A face of β-strands and flexible loops, rich in serine and glycine, posed an awkward chemical problem: it offered a binder few large side chains to grip. A nanobody had to cover the scattered nonpolar groups while finding partners for any hydroxyl and backbone groups it shielded from water. The site belonged to an Hcp1 family type VI secretion system effector. Every structure and every effect on binding described here was predicted by computation, not measured.

Target sequence: MAVDMFLKLGDIKGESLAVGHTEEIEVLSWSWGCSQTGTTHTGTGGGTGTASVQDLTISKYVDKSSPTIVQSCCQGVHMPEAVLTLRKAGGNEPVEYLKITLKEVLVSSHSVGSGGGDQVAESITLNFAQFNMEYQPQDNTGAKKGGVVTGKWNIPKNTANCDSGPGASPSSSSSSRGSSSPRP

Starting nanobody (VHH): EVQLLESGGGEVQPGGSLRLSCAASGFTFSTYDMSWYRQAPGKQREWVSVIFINGNTFYAESVKGRFTISRDNAKNTLYLQMSSLRAEDTAVYYCAKIRFGGVFFNPDSVDYWGQGTLVTVKP

Modelled complex:
């Protein structure tokens, strides 16, 4: 039943000991979503709207990352990247079945507290300019089945073209090279 | 519509055990942190335990080592196994669905409450 969930948040170090995710932040739960204001009217030539993308919400242990996260939130520091990775045990190797990569990340809120015991948890939200969600399909044994399926968005540009940020492909998409097509 | 239906309460002697259940419907159970709260007569509702979507659990200090929270995502059911019960455990116990981004020990983070099930530990 347990699912391993890790957050790599810029250069901020957590306390994970997991192979492949050492010093990442161990995540207790997460939530995320988006919505669209557009309509699908068939007689009008289509309604377009704007995507409303929620900040990514993370529940985590209080750990060595926590003071730096609080300070980052107060200062409004942007980080180039954050990566949420979900992994489950299967076959001979654990499969990382969901990965969400965020670009130009801001800690937009921090909340911490205790119910009176020695276990302390916090909730953080991450605002970002771009996301890339990658899902690895699996067969009934838990092994990888087929290639990764991706979905991505650049929020300020309102487009799926995400060729900016650290580690991005050095080439723009082939459709963006010196195209002679005129503007409308 | 969201429904949370608790059962399993009753009267026990000190040192006894009970298992509470909470049948959930109307939402995707496996994607929410779930919690138990309790309210003794004349007191405010207090947090008891939480189980996160990754399966990890936290407990209030007053119940740690005696209570065990668990979930069965296939049956959409939350459980609380209570043992070594004491008179101060007498309360109405509530199943709670924690909203996304909520802090589990804060009752303002609860989206929906169950109707509650009474546990009475006789003196």
């Amino acid at each position: 039943m347990a699912v391993d969930m890790f957050l790599k948040l810029g250069d901020i170090k957590g306390e994970s000991l997991a192979v492949g995710h050492t010093e990442e932040i161990e995540v207790l739960s997460w939530s995320w979503g988006c919505s669209q204001t557009g309509t699908t009217h068939t007689g009008t030539g289509g309604g377009t709207g704007t995507a409303s993308v929620q900040d990514l919400t993370i529940s985590k242990y209080v750990d060595k990352s926590s003071p730096t996260i609080v300070q980052s939130c107060c200062q409004g520091v942007h980080m180039p990247e954050a990566v949420l990775t979900l992994r489950k045990a299967g076959g001979n190797e654990p499969v990382e079945y969901l990965k969400i990569t965020l670009k130009e990340v801001l800690v937009s809120s921090h909340s911490v507290g205790s119910g009176g015991g020695d276990q302390v948890a916090e909730s953080i939200t991450l605002n970002f300019a771009q996301f890339n969600m990658e899902y690895q399909p699996q067969d009934n044994t838990g092994a990888k089945k087929g290639g990764v399926v991706t979905g991505k968005w650049n929020i300020p540009k309102n487009t799926a073209n995400c060729d900016s940020g650290p580690g991005a492909s050095p080439s723009s998409s082939s459709s963006s090279r010196g195209s002679s097509s005129p503007r409308p | 519509e969201v429904q949370l239906l608790e059962s399993g309460g009753g009267e026990v002697q000190p040192g006894g055990s009970l298992r509470l259940s909470c049948a959930a419907s109307g939402f995707t159970f496996s994607t929410y942190d779930m919690s138990w709260y309790r309210q003794a007569p004349g007191k405010q509702r207090e947090w008891v335990s939480v189980i996160f979507i990754n399966g990890n659990t936290f407990y209030a200090e007053s119940v740690k080592g005696r209570f065990t929270i668990s979930r069965d995502n296939a049956k959409n059911t939350l459980y609380l196994q209570m043992s070594s019960l004491r008179a101060e455990d007498t309360a109405v116990y509530y199943c709670a669905k924690i909203r996304f981004g909520g802090v589990f020990f804060n009752p303002d983070s609860v989206d929906y409450w169950g109707q509650g099930t009474l546990v009475t530990v006789k003196p």

Residues were numbered sequentially along each chain, not by an antibody scheme.

At the start, the binder's CDR2 lay against target M5, L28, S29, Y61 and Q119 to A121, and D33 in CDR1 hydrogen-bonded to target S29. CDR3 reached target S31 and G113 to G115. From the framework, W47 met target G115 and K64 formed a salt bridge with target D118. Each round made substitutions in the template, the best design so far, and was judged against it.

## Round 1: I53F+V103I

I53F+V103I was predicted to diminish binding greatly. In the template, I53 of CDR2 rested against target M5 and S29, while V103 of CDR3 only grazed target S111. The variant could not be placed reliably on the target. Both side chains grew, so crowding was plausible, but neither could be singled out. The template was kept.

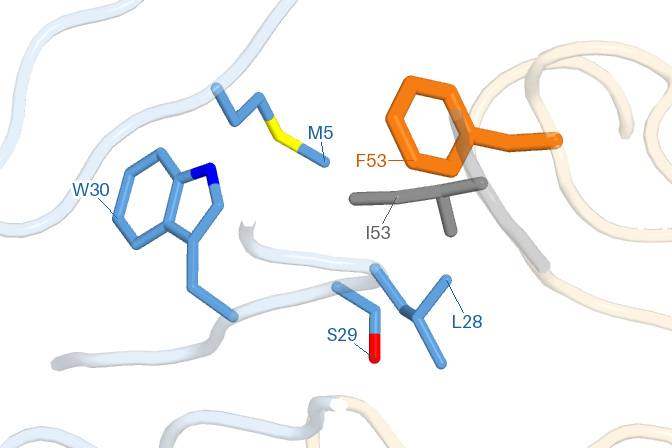
I53F is shown with the old side chain in gray, the new one in orange, and target M5, L28, S29 and W30 in blue. Throughout, dashed lines are the polar contacts of just the one model drawn; the discussion ignores those that don't recur across predictions.

## Round 2: G101M

With G101M, predicted binding was sharply reduced. This CDR3 glycine had lightly brushed target S31, T57 and S123, and the methionine variant had no dependable pose. Glycine permits a close approach and unusual backbone angles, and methionine may have denied the loop either. Glycine stayed.

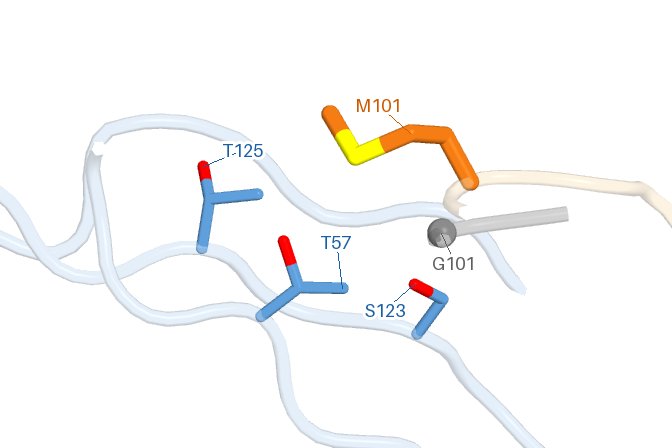
G101M is laid onto the earlier design's pose beside target T57, S123 and T125.

## Round 3: I53V+V103T

I53V+V103T gave a poorer predicted binder and was set aside. Valine shortened the side chain that had reached target M5 and S29, and threonine added a hydroxyl at the position near target S111. Lost nonpolar contact was a possible cause, but the new geometry was uncertain and the two effects could not be separated.

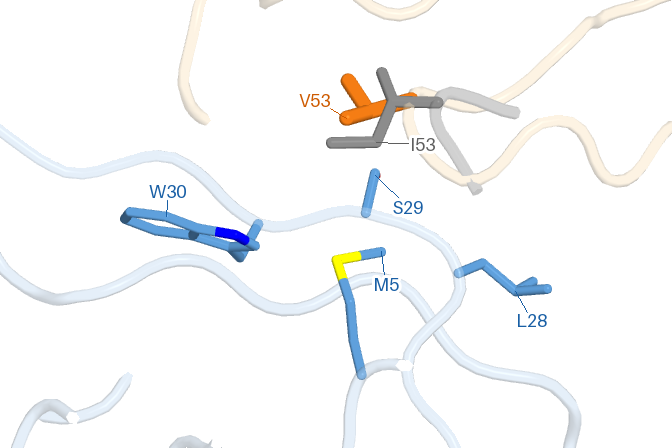
I53V is shown with target M5, L28, S29 and W30.

## Round 4: F100D

F100D was predicted to diminish binding. The CDR3 phenylalanine had lain against target S31, whereas no trustworthy contacts emerged for aspartate. Shielding a carboxylate from water is costly, and a neutral serine may have offered too little compensation. The template did not change.

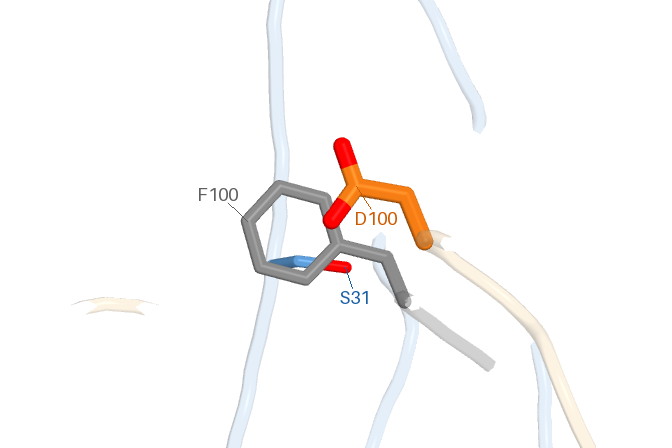
F100D appears beside target S31.

## Round 5: I53F+F100L

The I53F+F100L variant was a much poorer predicted binder and was discarded. Binder I53 had touched target M5 and S29, and F100 target S31, but the new complex was unresolved. Both variants carrying I53F had now fared badly, which cast suspicion on a bulky ring there without isolating it.

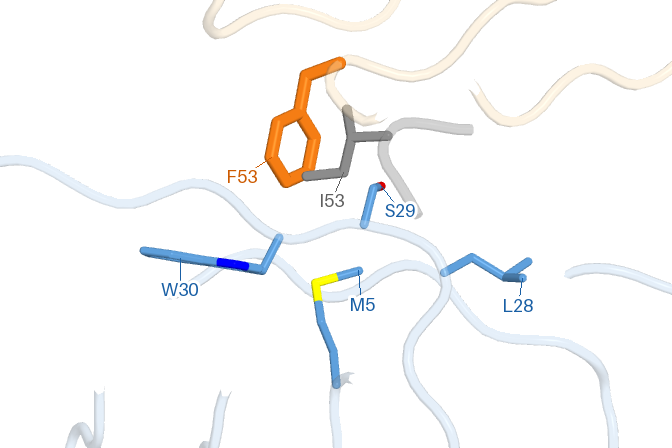
I53F is drawn among target M5, L28, S29 and W30.

## Round 6: F52R

Predicted binding was greatly reduced by F52R. The CDR2 phenylalanine had covered target L28, a natural pairing of two hydrophobic side chains. Arginine gave no convincing pose, and its charged tip was probably a poor partner for leucine. F52 was retained.

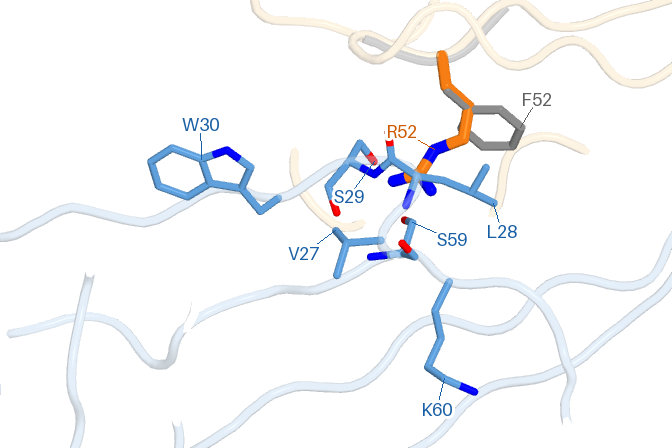
F52R is overlaid on the earlier design's pose with target V27 to W30, S59 and K60.

## Round 7: Y59L

Y59L left predicted binding essentially unchanged. Tyrosine and leucine at this CDR2 position both hydrogen-bonded to target Q119 through their own backbone. A main-chain bond can survive a change of side chain, which probably explained the tolerance. The template kept its tyrosine.

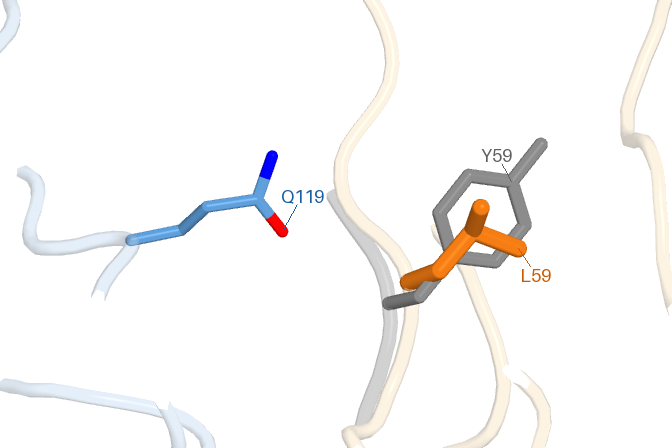
Y59L is shown next to target Q119.

## Round 8: F52M+F104G

F52M+F104G was predicted to diminish binding severely, and neither substitution was kept. Binder F52 had sat on target L28, while F104 in CDR3 only skimmed target A121. The variant's placement was uncertain. Losing the flat ring over the leucine, loosening CDR3 with a glycine, or both could have been responsible.

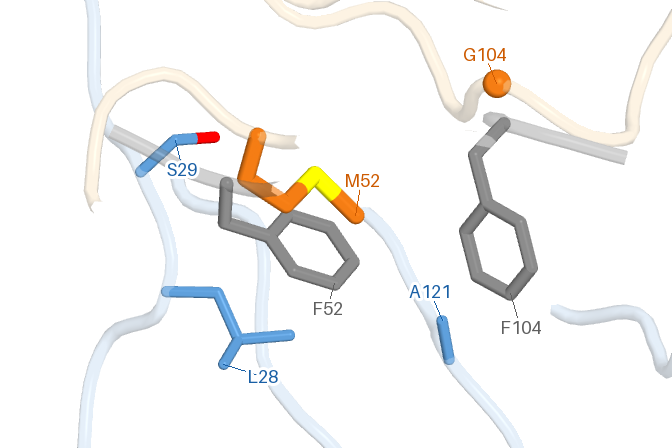
F52M+F104G is shown with target L28, S29 and A121.

## Round 9: I53Q

I53Q was predicted to boost binding. Glutamine kept isoleucine's contact with target S29, gave up target M5, and formed a hydrogen bond to the backbone of target W30. Elsewhere, the backbone of binder T57 lost its bond to target Q119. Pairing an amide with the strand's polar main chain apparently outweighed these losses. This variant became the template.

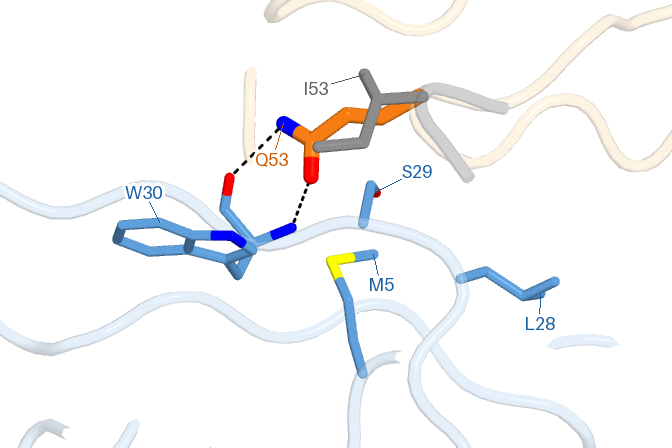
I53Q appears with target M5, L28, S29 and W30.

## Round 10: D33S+F58Y

D33S+F58Y made a far poorer predicted binder than the new template and was dropped. Binder D33 had hydrogen-bonded to target S29, and F58 had nestled against target Y61, Q119 and A121. No reliable structure showed what replaced these contacts. Serine may have been too short, or the tyrosine hydroxyl may have lacked room.

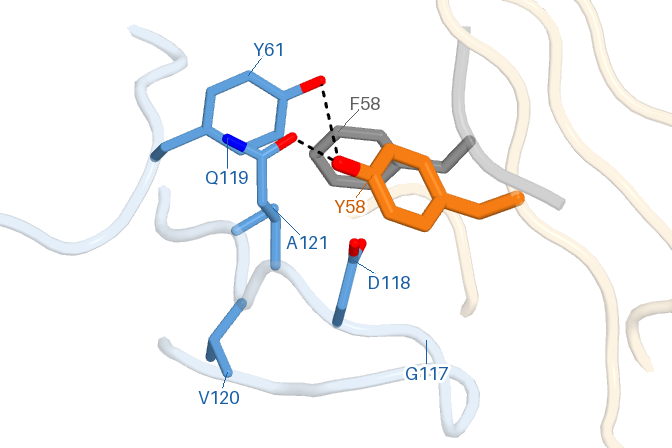
F58Y is drawn with target Y61 and G117 to A121.

## Round 11: D33H+Y59N

After D33H+Y59N, predicted binding was strongly reduced, so the template stood. The bonds from binder D33 to target S29 and from the binder Y59 backbone to target Q119 could not be traced in the uncertain pose. The earlier tolerance of leucine at position 59 pointed toward histidine as the problem, although asparagine was never tested alone.

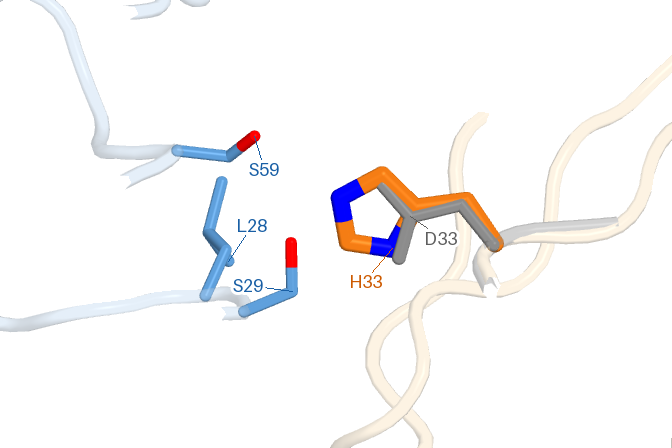
D33H is laid onto the earlier design's pose near target L28, S29 and S59.

## Round 12: G101M

On the template carrying I53Q, G101M was again predicted to diminish binding greatly. Here the glycine backbone had hydrogen-bonded to target S123, and the methionine variant had no credible placement. The same result in two backgrounds suggested that this part of CDR3 ran too close to the strand for a long side chain. Glycine remained.

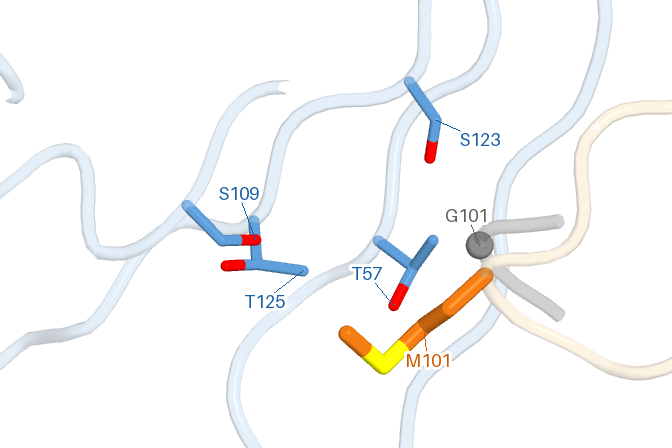
G101M is shown with target T57, S109, S123 and T125.

## Round 13: F52L

F52L produced a much poorer predicted binder and was not adopted. The ring's contact with target L28 gave way to an ill-defined complex. Since leucine is also nonpolar, hydrophobicity alone seemed insufficient. Together with the arginine and methionine variants, this suggested a need for phenylalanine's broad, flat shape.

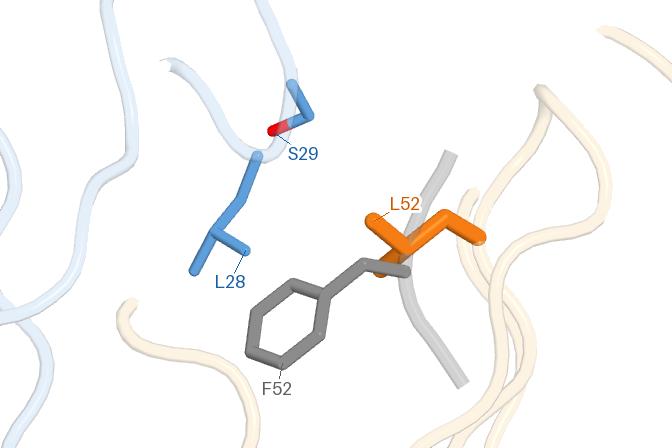
F52L appears beside target L28 and S29.

## Round 14: F100P+F104P

With F100P+F104P, predicted binding was greatly improved. Binder P100 preserved the contact with target S31. P104 made no lasting contact, whereas F104 had rested on target A121 in this template, and binder F105 now reached that alanine instead. Proline restricts the backbone, so the pair may have held CDR3 in a favorable shape, though neither could be credited alone. Both entered the template.

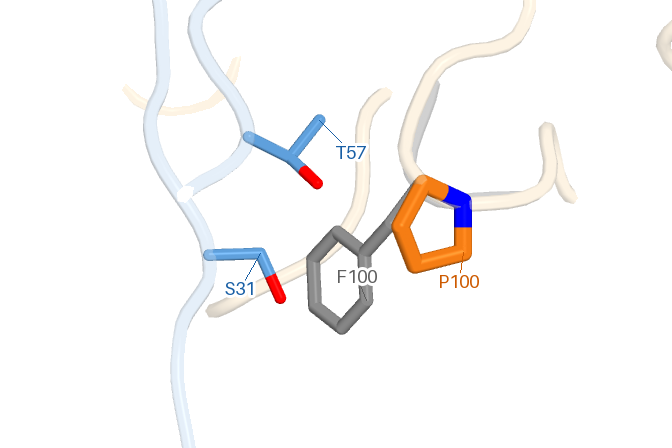
F100P is shown with target S31 and T57.

## Round 15: N56Q

N56Q gave a better predicted binder and was carried forward. Like asparagine, this CDR2 glutamine lay against target L28 and hydrogen-bonded to target Y61, so the contacts did not explain the gain. The extra methylene may have eased the amide's reach.

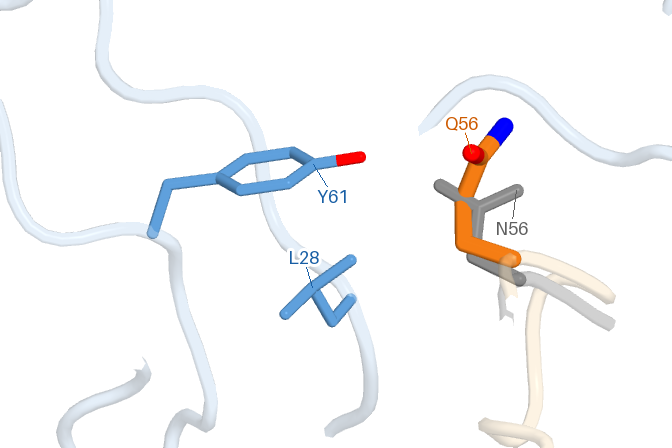
N56Q is drawn with target L28 and Y61.

## The resulting design

The best design overall carried I53Q+N56Q+F100P+F104P. It was a far better predicted binder than the start, with a confidently modelled interface.

Final sequence: EVQLLESGGGEVQPGGSLRLSCAASGFTFSTYDMSWYRQAPGKQREWVSVIFQNGQTFYAESVKGRFTISRDNAKNTLYLQMSSLRAEDTAVYYCAKIRPGGVPFNPDSVDYWGQGTLVTVKP

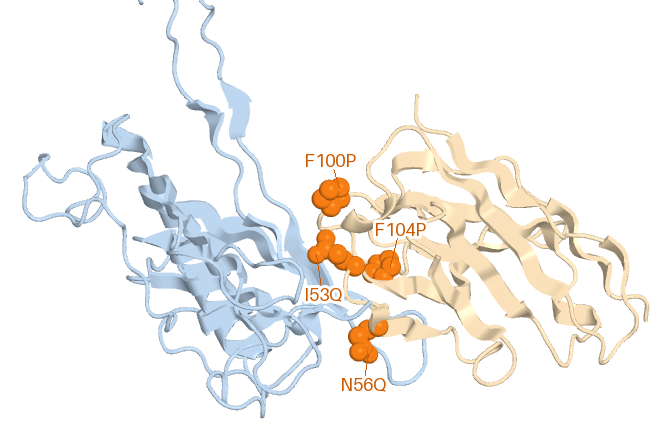
The whole final complex is shown with the target in pale blue, the binder in pale orange, and side chains that differ from the start as orange spheres.

## What the target wanted

In CDR2, the predictions favored aromatic rings accompanied by amides. Binder F52 covered target L28, F58 met target Y61 and Q119, and N54 lay against target M5 and L28. Glutamine was preferred at binder position 53, where it finally bonded to both backbone and side chain of target W30, and at position 56, facing target Y61. Position 59 bonded through its backbone and accepted leucine. Binder D33 kept its bond to target S29, while W47 and K64 held their framework contacts but were never varied.

In CDR3, the predictions favored prolines together at 100 and 104, with glycine at 101 bonding through its backbone to target S123. The binder's nonpolar V103 and F105 spread over target S111 to G115, A121 and E122.

The predictions argued against replacing the binder's ring at 52, or placing methionine at 101 or aspartate at 100. On the weaker evidence of paired substitutions, they also disfavored phenylalanine at 53 and the loss of aspartate at 33.